Tuning a nanobody against an acyl carrier protein

The target was an acyl carrier protein from Sphingomonadales: MQPEAAKALIADHLAVGLDAVRDDACFASDLGADSLDMIELAMRFEEELDIAIDDNETEACETVRDALDLLTSKIVERKAA

The starting binder was a 119-residue nanobody: QVQLVESGGGLVQAGGTLKLSCAASGSIADFDILAWYRQAPGKQRELVASIFSSGRIDYADSVKGRFTISKDNAENTLYLRMNSLKPEDTAVYYCKASRVVGIDAYDYWGQGTQVTVSS

The site lay mainly along the target's helix from R65 to K79, with M1 close by. In the starting model, the binder's CDR2 loop met the R65 and D69 end, CDR1 sat over the middle, and CDR3 covered the stretch from I75 to K79. Numbering runs sequentially along each chain and follows no antibody scheme.

All structures and binding effects here were computed, not measured, and may be mistaken. A script chose the mutations and applied them to the working design, the best binder up to that point.

The first candidate combined S54D in CDR2 with D104K in CDR3. The binder's S54 had rested against the target's R65 and hydrogen-bonded to D69, while D104 only grazed the target's I75 and R78. Introducing the pair sharply lowered predicted affinity and left no reliable model of the complex. Each mutation may have brought like charges together, aspartate near the target's D69 and lysine near its R78, but their effects could not be separated.

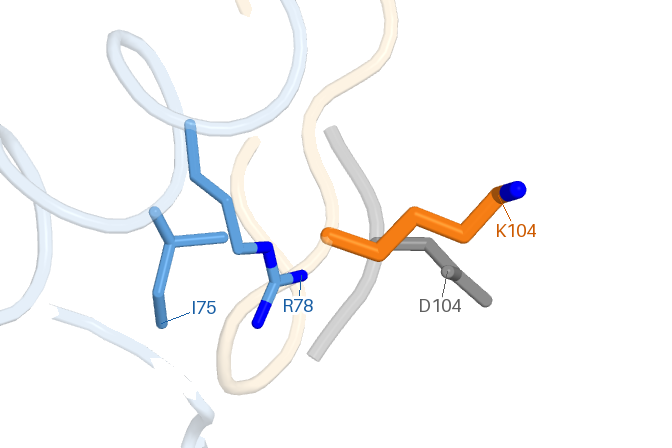
D104K overlaid on the earlier pose near the target's I75 and R78, with the old side chain gray, the new one orange and target residues blue. The close-ups each come from a single predicted structure, whose polar contacts are dashed; the text follows the consensus of the predictions, so the two can differ.

Next came R56E in CDR2, with G102Y and D107E in CDR3. The binder's R56 had lain against the target's D69, G102 had made a backbone-to-backbone hydrogen bond with M1, and D107 had brushed V76. Predicted affinity after these mutations stood far below that of the working design, and the binder's placement was uncertain. Charge repulsion from the target's D69 or crowding near its M1 could each have contributed.

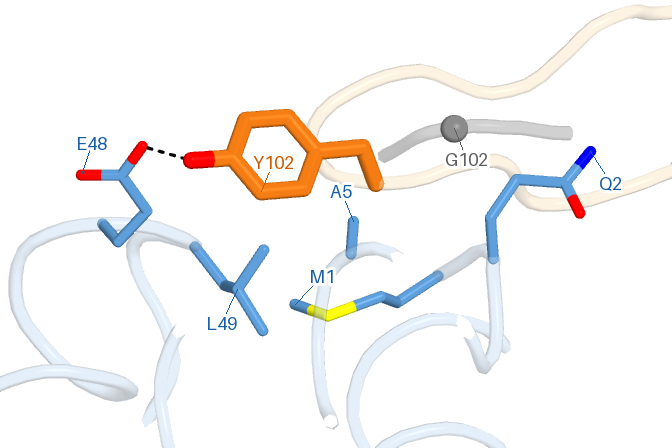
G102Y with the target's M1, Q2, A5, E48 and L49.

G102H changed only that glycine, the backbone partner of the target's M1. Once it was made, the binder was predicted to grip far more loosely, with no dependable bound structure. Glycine takes little room and allows unusual backbone angles, and either property could explain why both histidine and tyrosine appeared in much weaker predictions.

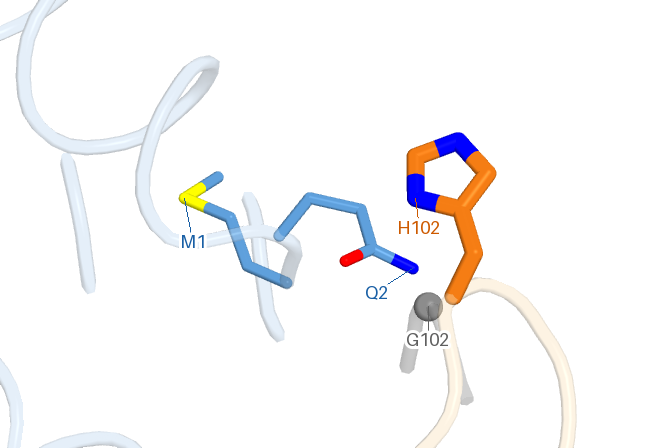
G102H overlaid on the earlier pose beside the target's M1 and Q2.

Another candidate joined F52R and S54E in CDR2 to V100Y in CDR3. The binder's F52 had covered the target's D69 and S73, S54 had met R65 and D69, and V100 had leaned on I75. With these mutations, the binder was expected to bind much less tightly, and its position could not be trusted. Losing a flat ring, adding an acid near the target's D69 and enlarging a small hydrophobic contact were all plausible costs.

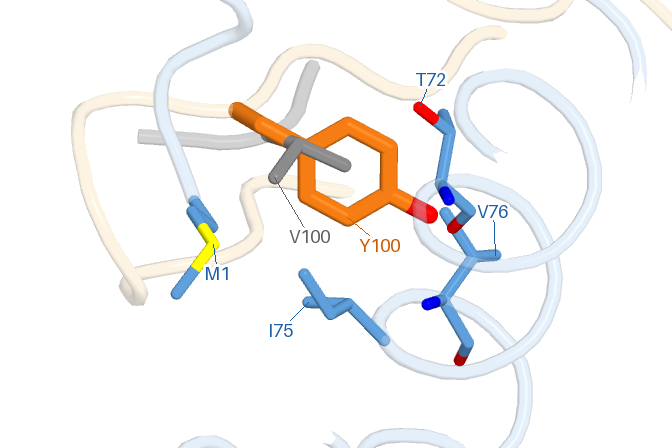
V100Y overlaid on the earlier pose among the target's M1, T72, I75 and V76.

S53R in CDR2 arrived with I103Q and Y106D in CDR3. Of the old residues, only I103 had a steady contact, a backbone hydrogen bond to the target's R78. The trio likely made a tighter binder, and it became the working design. The binder's Q103 kept that bond and also reached the target's L49, while R53 and D106 made no lasting contact. Glutamine's reach may have helped, though no variant tested it alone.

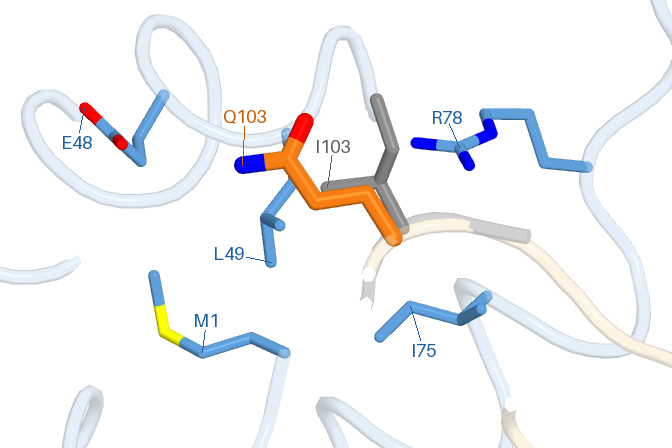
I103Q with the target's M1, E48, L49, I75 and R78.

A105Y replaced a CDR3 alanine that sat against the target's V76. Introducing it greatly reduced predicted affinity, and no convincing complex emerged. The alanine probably lay too close to the helix to leave room for a tyrosine ring.

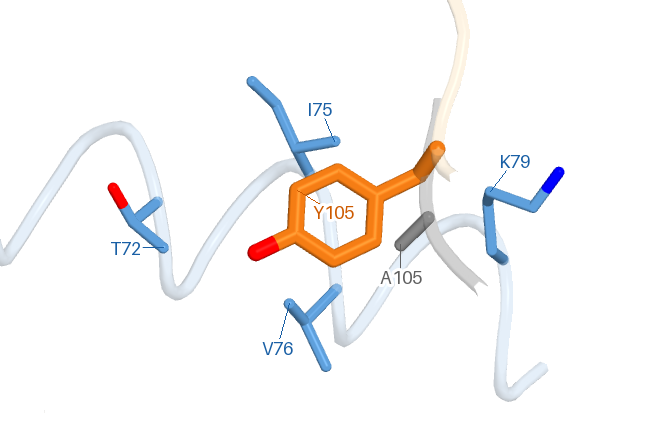
A105Y with the target's T72, I75, V76 and K79.

D32E in CDR1 was then combined with S54F and Q103D. The binder's D32 had touched the target's T72, S54 had met R65 and D69, and Q103 had contacted L49 and R78. Predicted affinity after these changes stood below that of the working design.

The binder's E32 still touched T72, and F54 spread across the target's P3, D23, R65, L68 and D69. The backbone of binder residues 54 to 56 hydrogen-bonded to D69, and R56 also bonded to the target's S73. However, D103 lost the target's L49, the binder's I33 left S73, and its S98 and A105 left V76. Those losses may have outweighed the gains around CDR2.

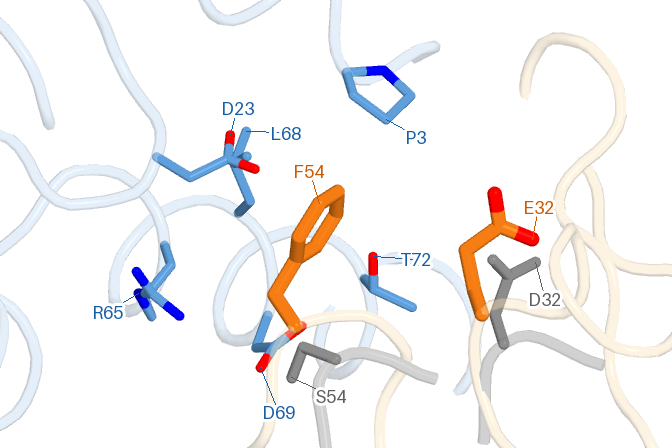
S54F and D32E with the target's P3, D23, R65, L68, D69 and T72.

D32W changed just the CDR1 aspartate that touched the target's T72. Once it was made, the modelled grip was far looser and the binding arrangement was unclear. Tryptophan was probably too large for this edge of the interface.

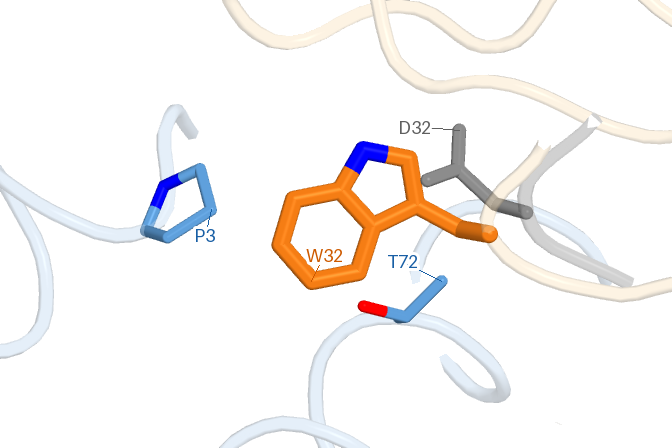
D32W near the target's P3 and T72.

The next candidate paired I33T in CDR1 with S54F. The binder's I33 had lain across the target's T72, S73 and V76, and S54 still met R65 and D69. With this pair, the binder was expected to bind more tightly, and both mutations were carried forward.

The binder's T33 only skimmed V76, but F54 covered the target's D23, R65, L68 and D69. The backbone of binder residues 54 to 56 again bonded to D69, and F52 reached the target's T72. Meanwhile the binder's D32 drew back from T72, and S98 and A105 from V76. The interface seemed to have shifted toward CDR2. Since S54F had also appeared in a weaker candidate, its accompanying mutations evidently mattered.

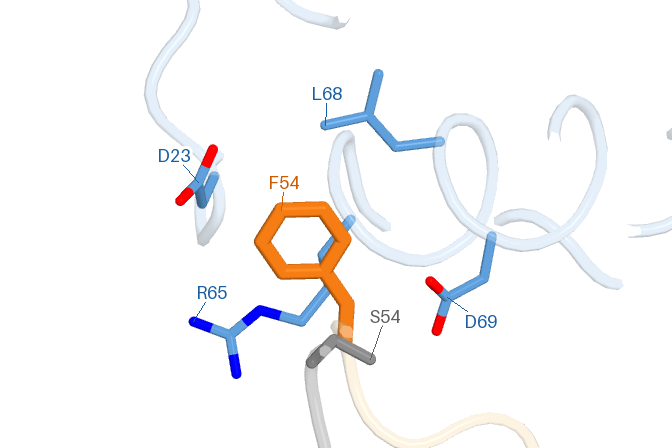
S54F with the target's D23, R65, L68 and D69.

D32S, F54D and R56H followed together. By now the binder's D32 only grazed the target's T72, while F54 held its broad patch and R56 lay against D69, bonding to it through the backbone. The combination likely made a far looser binder, with no credible placement on the target. Trading a ring for an acid between the target's D23 and D69, while removing a nearby positive charge, offered a possible explanation.

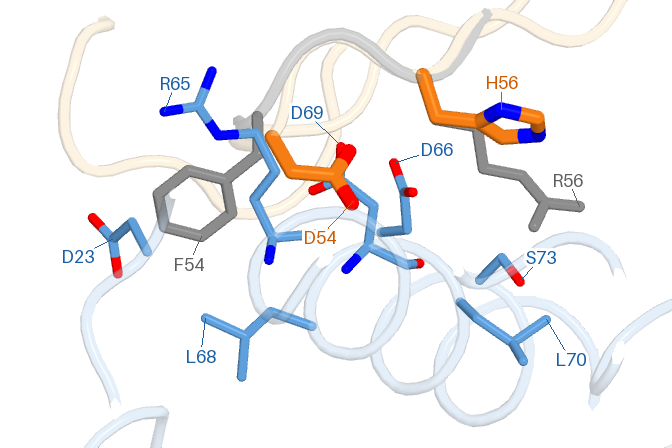
F54D and R56H overlaid on the earlier pose near the target's D23, R65, L68, D69 and S73.

R53Y altered a CDR2 residue that just brushed the target's D69. Introducing it left predicted affinity about the same, and the working design kept its arginine. The tyrosine made equally faint contact, suggesting that this side chain contributed little directly.

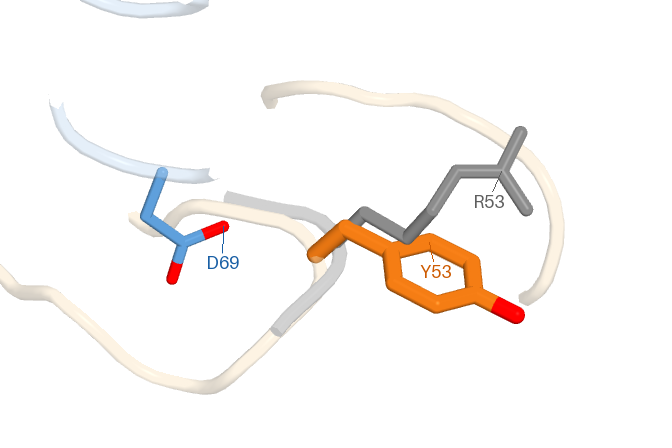
R53Y near the target's D69.

F54L swapped the ring covering the target's D23, R65, L68 and D69 for a smaller hydrophobic group. Computed affinity afterward stood below that of the working design. Leucine kept most of the patch and the backbone bond, but fell short of D23. The binder's R56 picked up the target's L70, while V100 lost Q2 and T72, and D107 lay less closely against K79. This single mutation suggested that the ring's breadth mattered beyond its hydrophobicity.

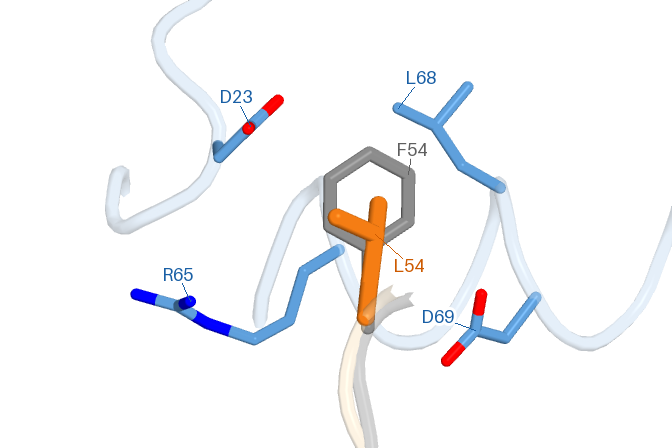
F54L with the target's D23, R65, L68 and D69.

R53S and F54S restored the original serines, replacing the light touch on the target's D69 and the broad contact beside it. Once both were made, the binder was predicted to hold on far more loosely. Its S53 had no steady contact, and S54 reached only the target's R65 and D69. The binder's G55 and R56 lost their backbone bonds to D69 and V100 left T72, although S98 regained V76. Given the separate tests at 53 and 54, the missing ring was the likelier cause.

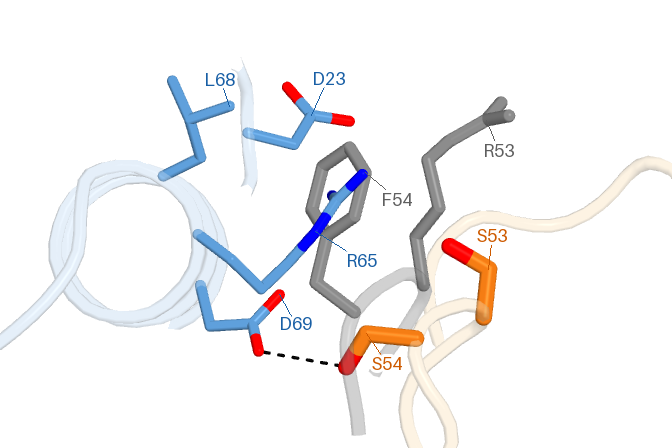
F54S and R53S with the target's D23, R65, L68 and D69.

G55I added a branched side chain to the CDR2 glycine whose backbone bonded to the target's D69. With it, the binder was expected to bind much less tightly. The bond survived, and the only lost contact was between the binder's V100 and the target's T72, which hardly explained so large a drop.

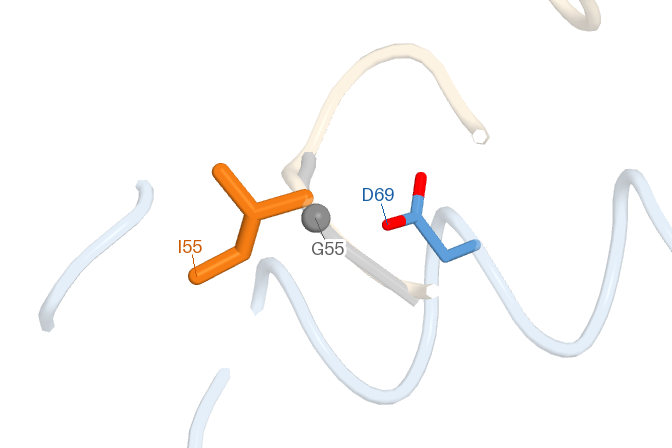
G55I beside the target's D69.

G55R placed a positive charge at the same position, next to the target's acidic D69. It likely made the binder far looser than the working design. Arginine kept the backbone bond but formed no salt bridge, and the binder's D107 lost its own with the target's K79. Two such different replacements faring so poorly suggested that the CDR2 turn needed glycine's backbone freedom.

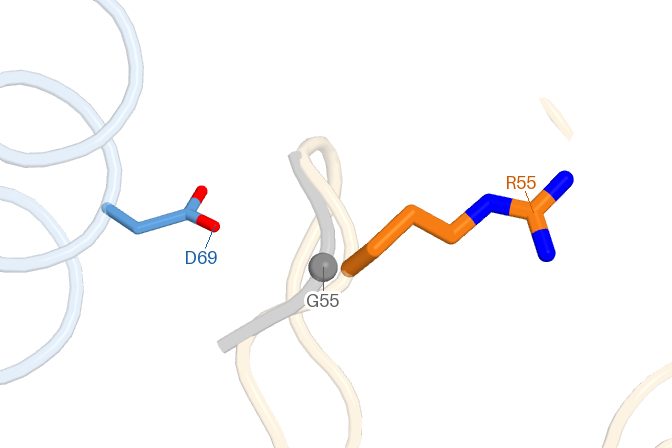
G55R beside the target's D69.

F52H came with D104E. The binder's F52 had spanned the target's D69, T72 and S73, while D104 lightly touched I75, R78 and K79. Introducing the two lowered predicted affinity. Histidine lost T72, and glutamate only grazed I75. The binder's V100 also left T72 and D107 left K79, while R56 gained the target's L70, and S98 and A105 regained V76. The smaller, more polar ring may have seated less well, though D104E could have shared responsibility.

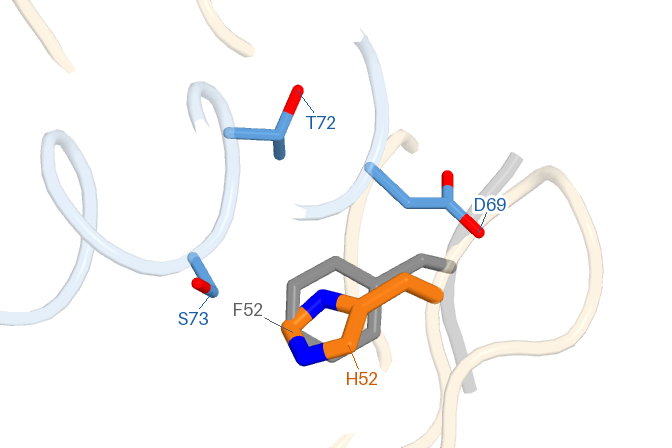
F52H with the target's D69, T72 and S73.

F52L changed only the ring lying over the target's D69, T72 and S73. Predicted affinity after this mutation stood far below that of the working design. Leucine touched the same residues, and the only loss was a hydrogen bond from the binder's Q103 to the backbone of the target's E48. The contacts explained little, but a broad, flat ring may have fitted the helix better than leucine, histidine or arginine.

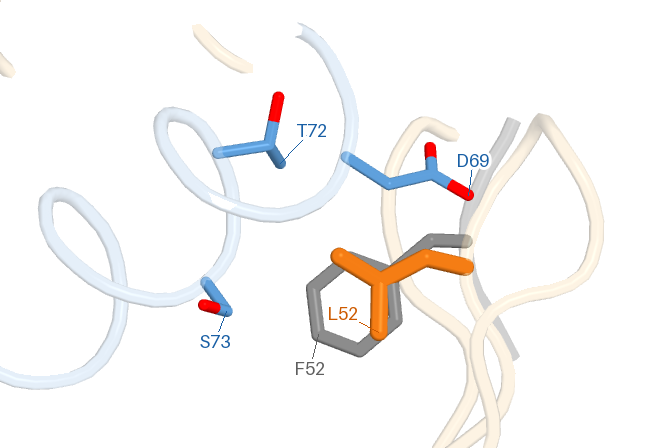
F52L with the target's D69, T72 and S73.

D107F replaced a CDR3 aspartate that lay against the target's K79 and formed a salt bridge with it. Once it was made, the binder was predicted to grip far more tightly, and it became the working design. The ring settled against the target's V76, K79 and A80. The binder's A105 lost its backbone bond to K79, but D104 now lay against that lysine and formed a salt bridge with it. In CDR2, F54 reached the target's P3 and R56 bonded to S73. Covering nonpolar surface, including the lysine's carbon chain, was probably worth more than the old exposed charge pair.

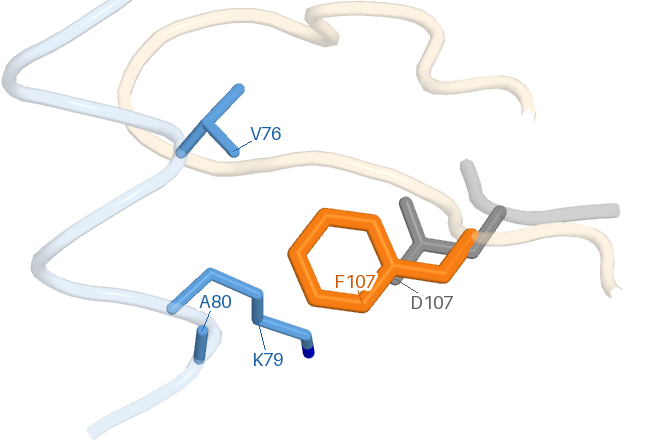
D107F with the target's V76, K79 and A80.

That candidate was the best overall, with a confidently modelled interface and far stronger predicted binding than the start. It carried I33T, S53R, S54F, I103Q, Y106D and D107F.

Its sequence was: QVQLVESGGGLVQAGGTLKLSCAASGSIADFDTLAWYRQAPGKQRELVASIFRFGRIDYADSVKGRFTISKDNAENTLYLRMNSLKPEDTAVYYCKASRVVGQDADFYWGQGTQVTVSS

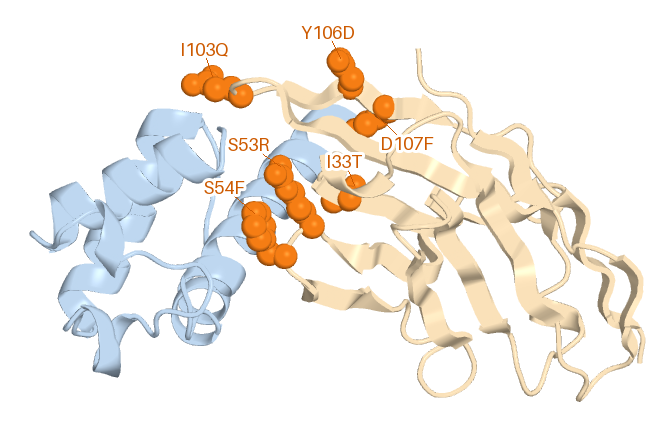
The whole final complex, with the target pale blue, the binder pale orange and side chains that differ from the start as orange spheres.

For this target, the predictions favored phenylalanines along the helix: the binder's F54 over the target's P3, D23, R65, L68 and D69, F52 over D69, T72 and S73, and F107 over V76, K79 and A80. Around them, the backbone of binder residues 54 to 56 held the target's D69, and R56 bonded to its S73. In CDR3, the favored design set V100 against the target's Q2, T72 and I75, G102 against M1, and the polar Q103 against E48, L49 and R78, with the acidic D104 and small A105 beside K79.

The predictions favored keeping the binder's glycines at 55 and 102, and disfavored large rings at 32 and 105 and leucine in place of F52 or F54. Acids at 54 or 56, near the target's D69, also looked best avoided, although they were only tested alongside other mutations.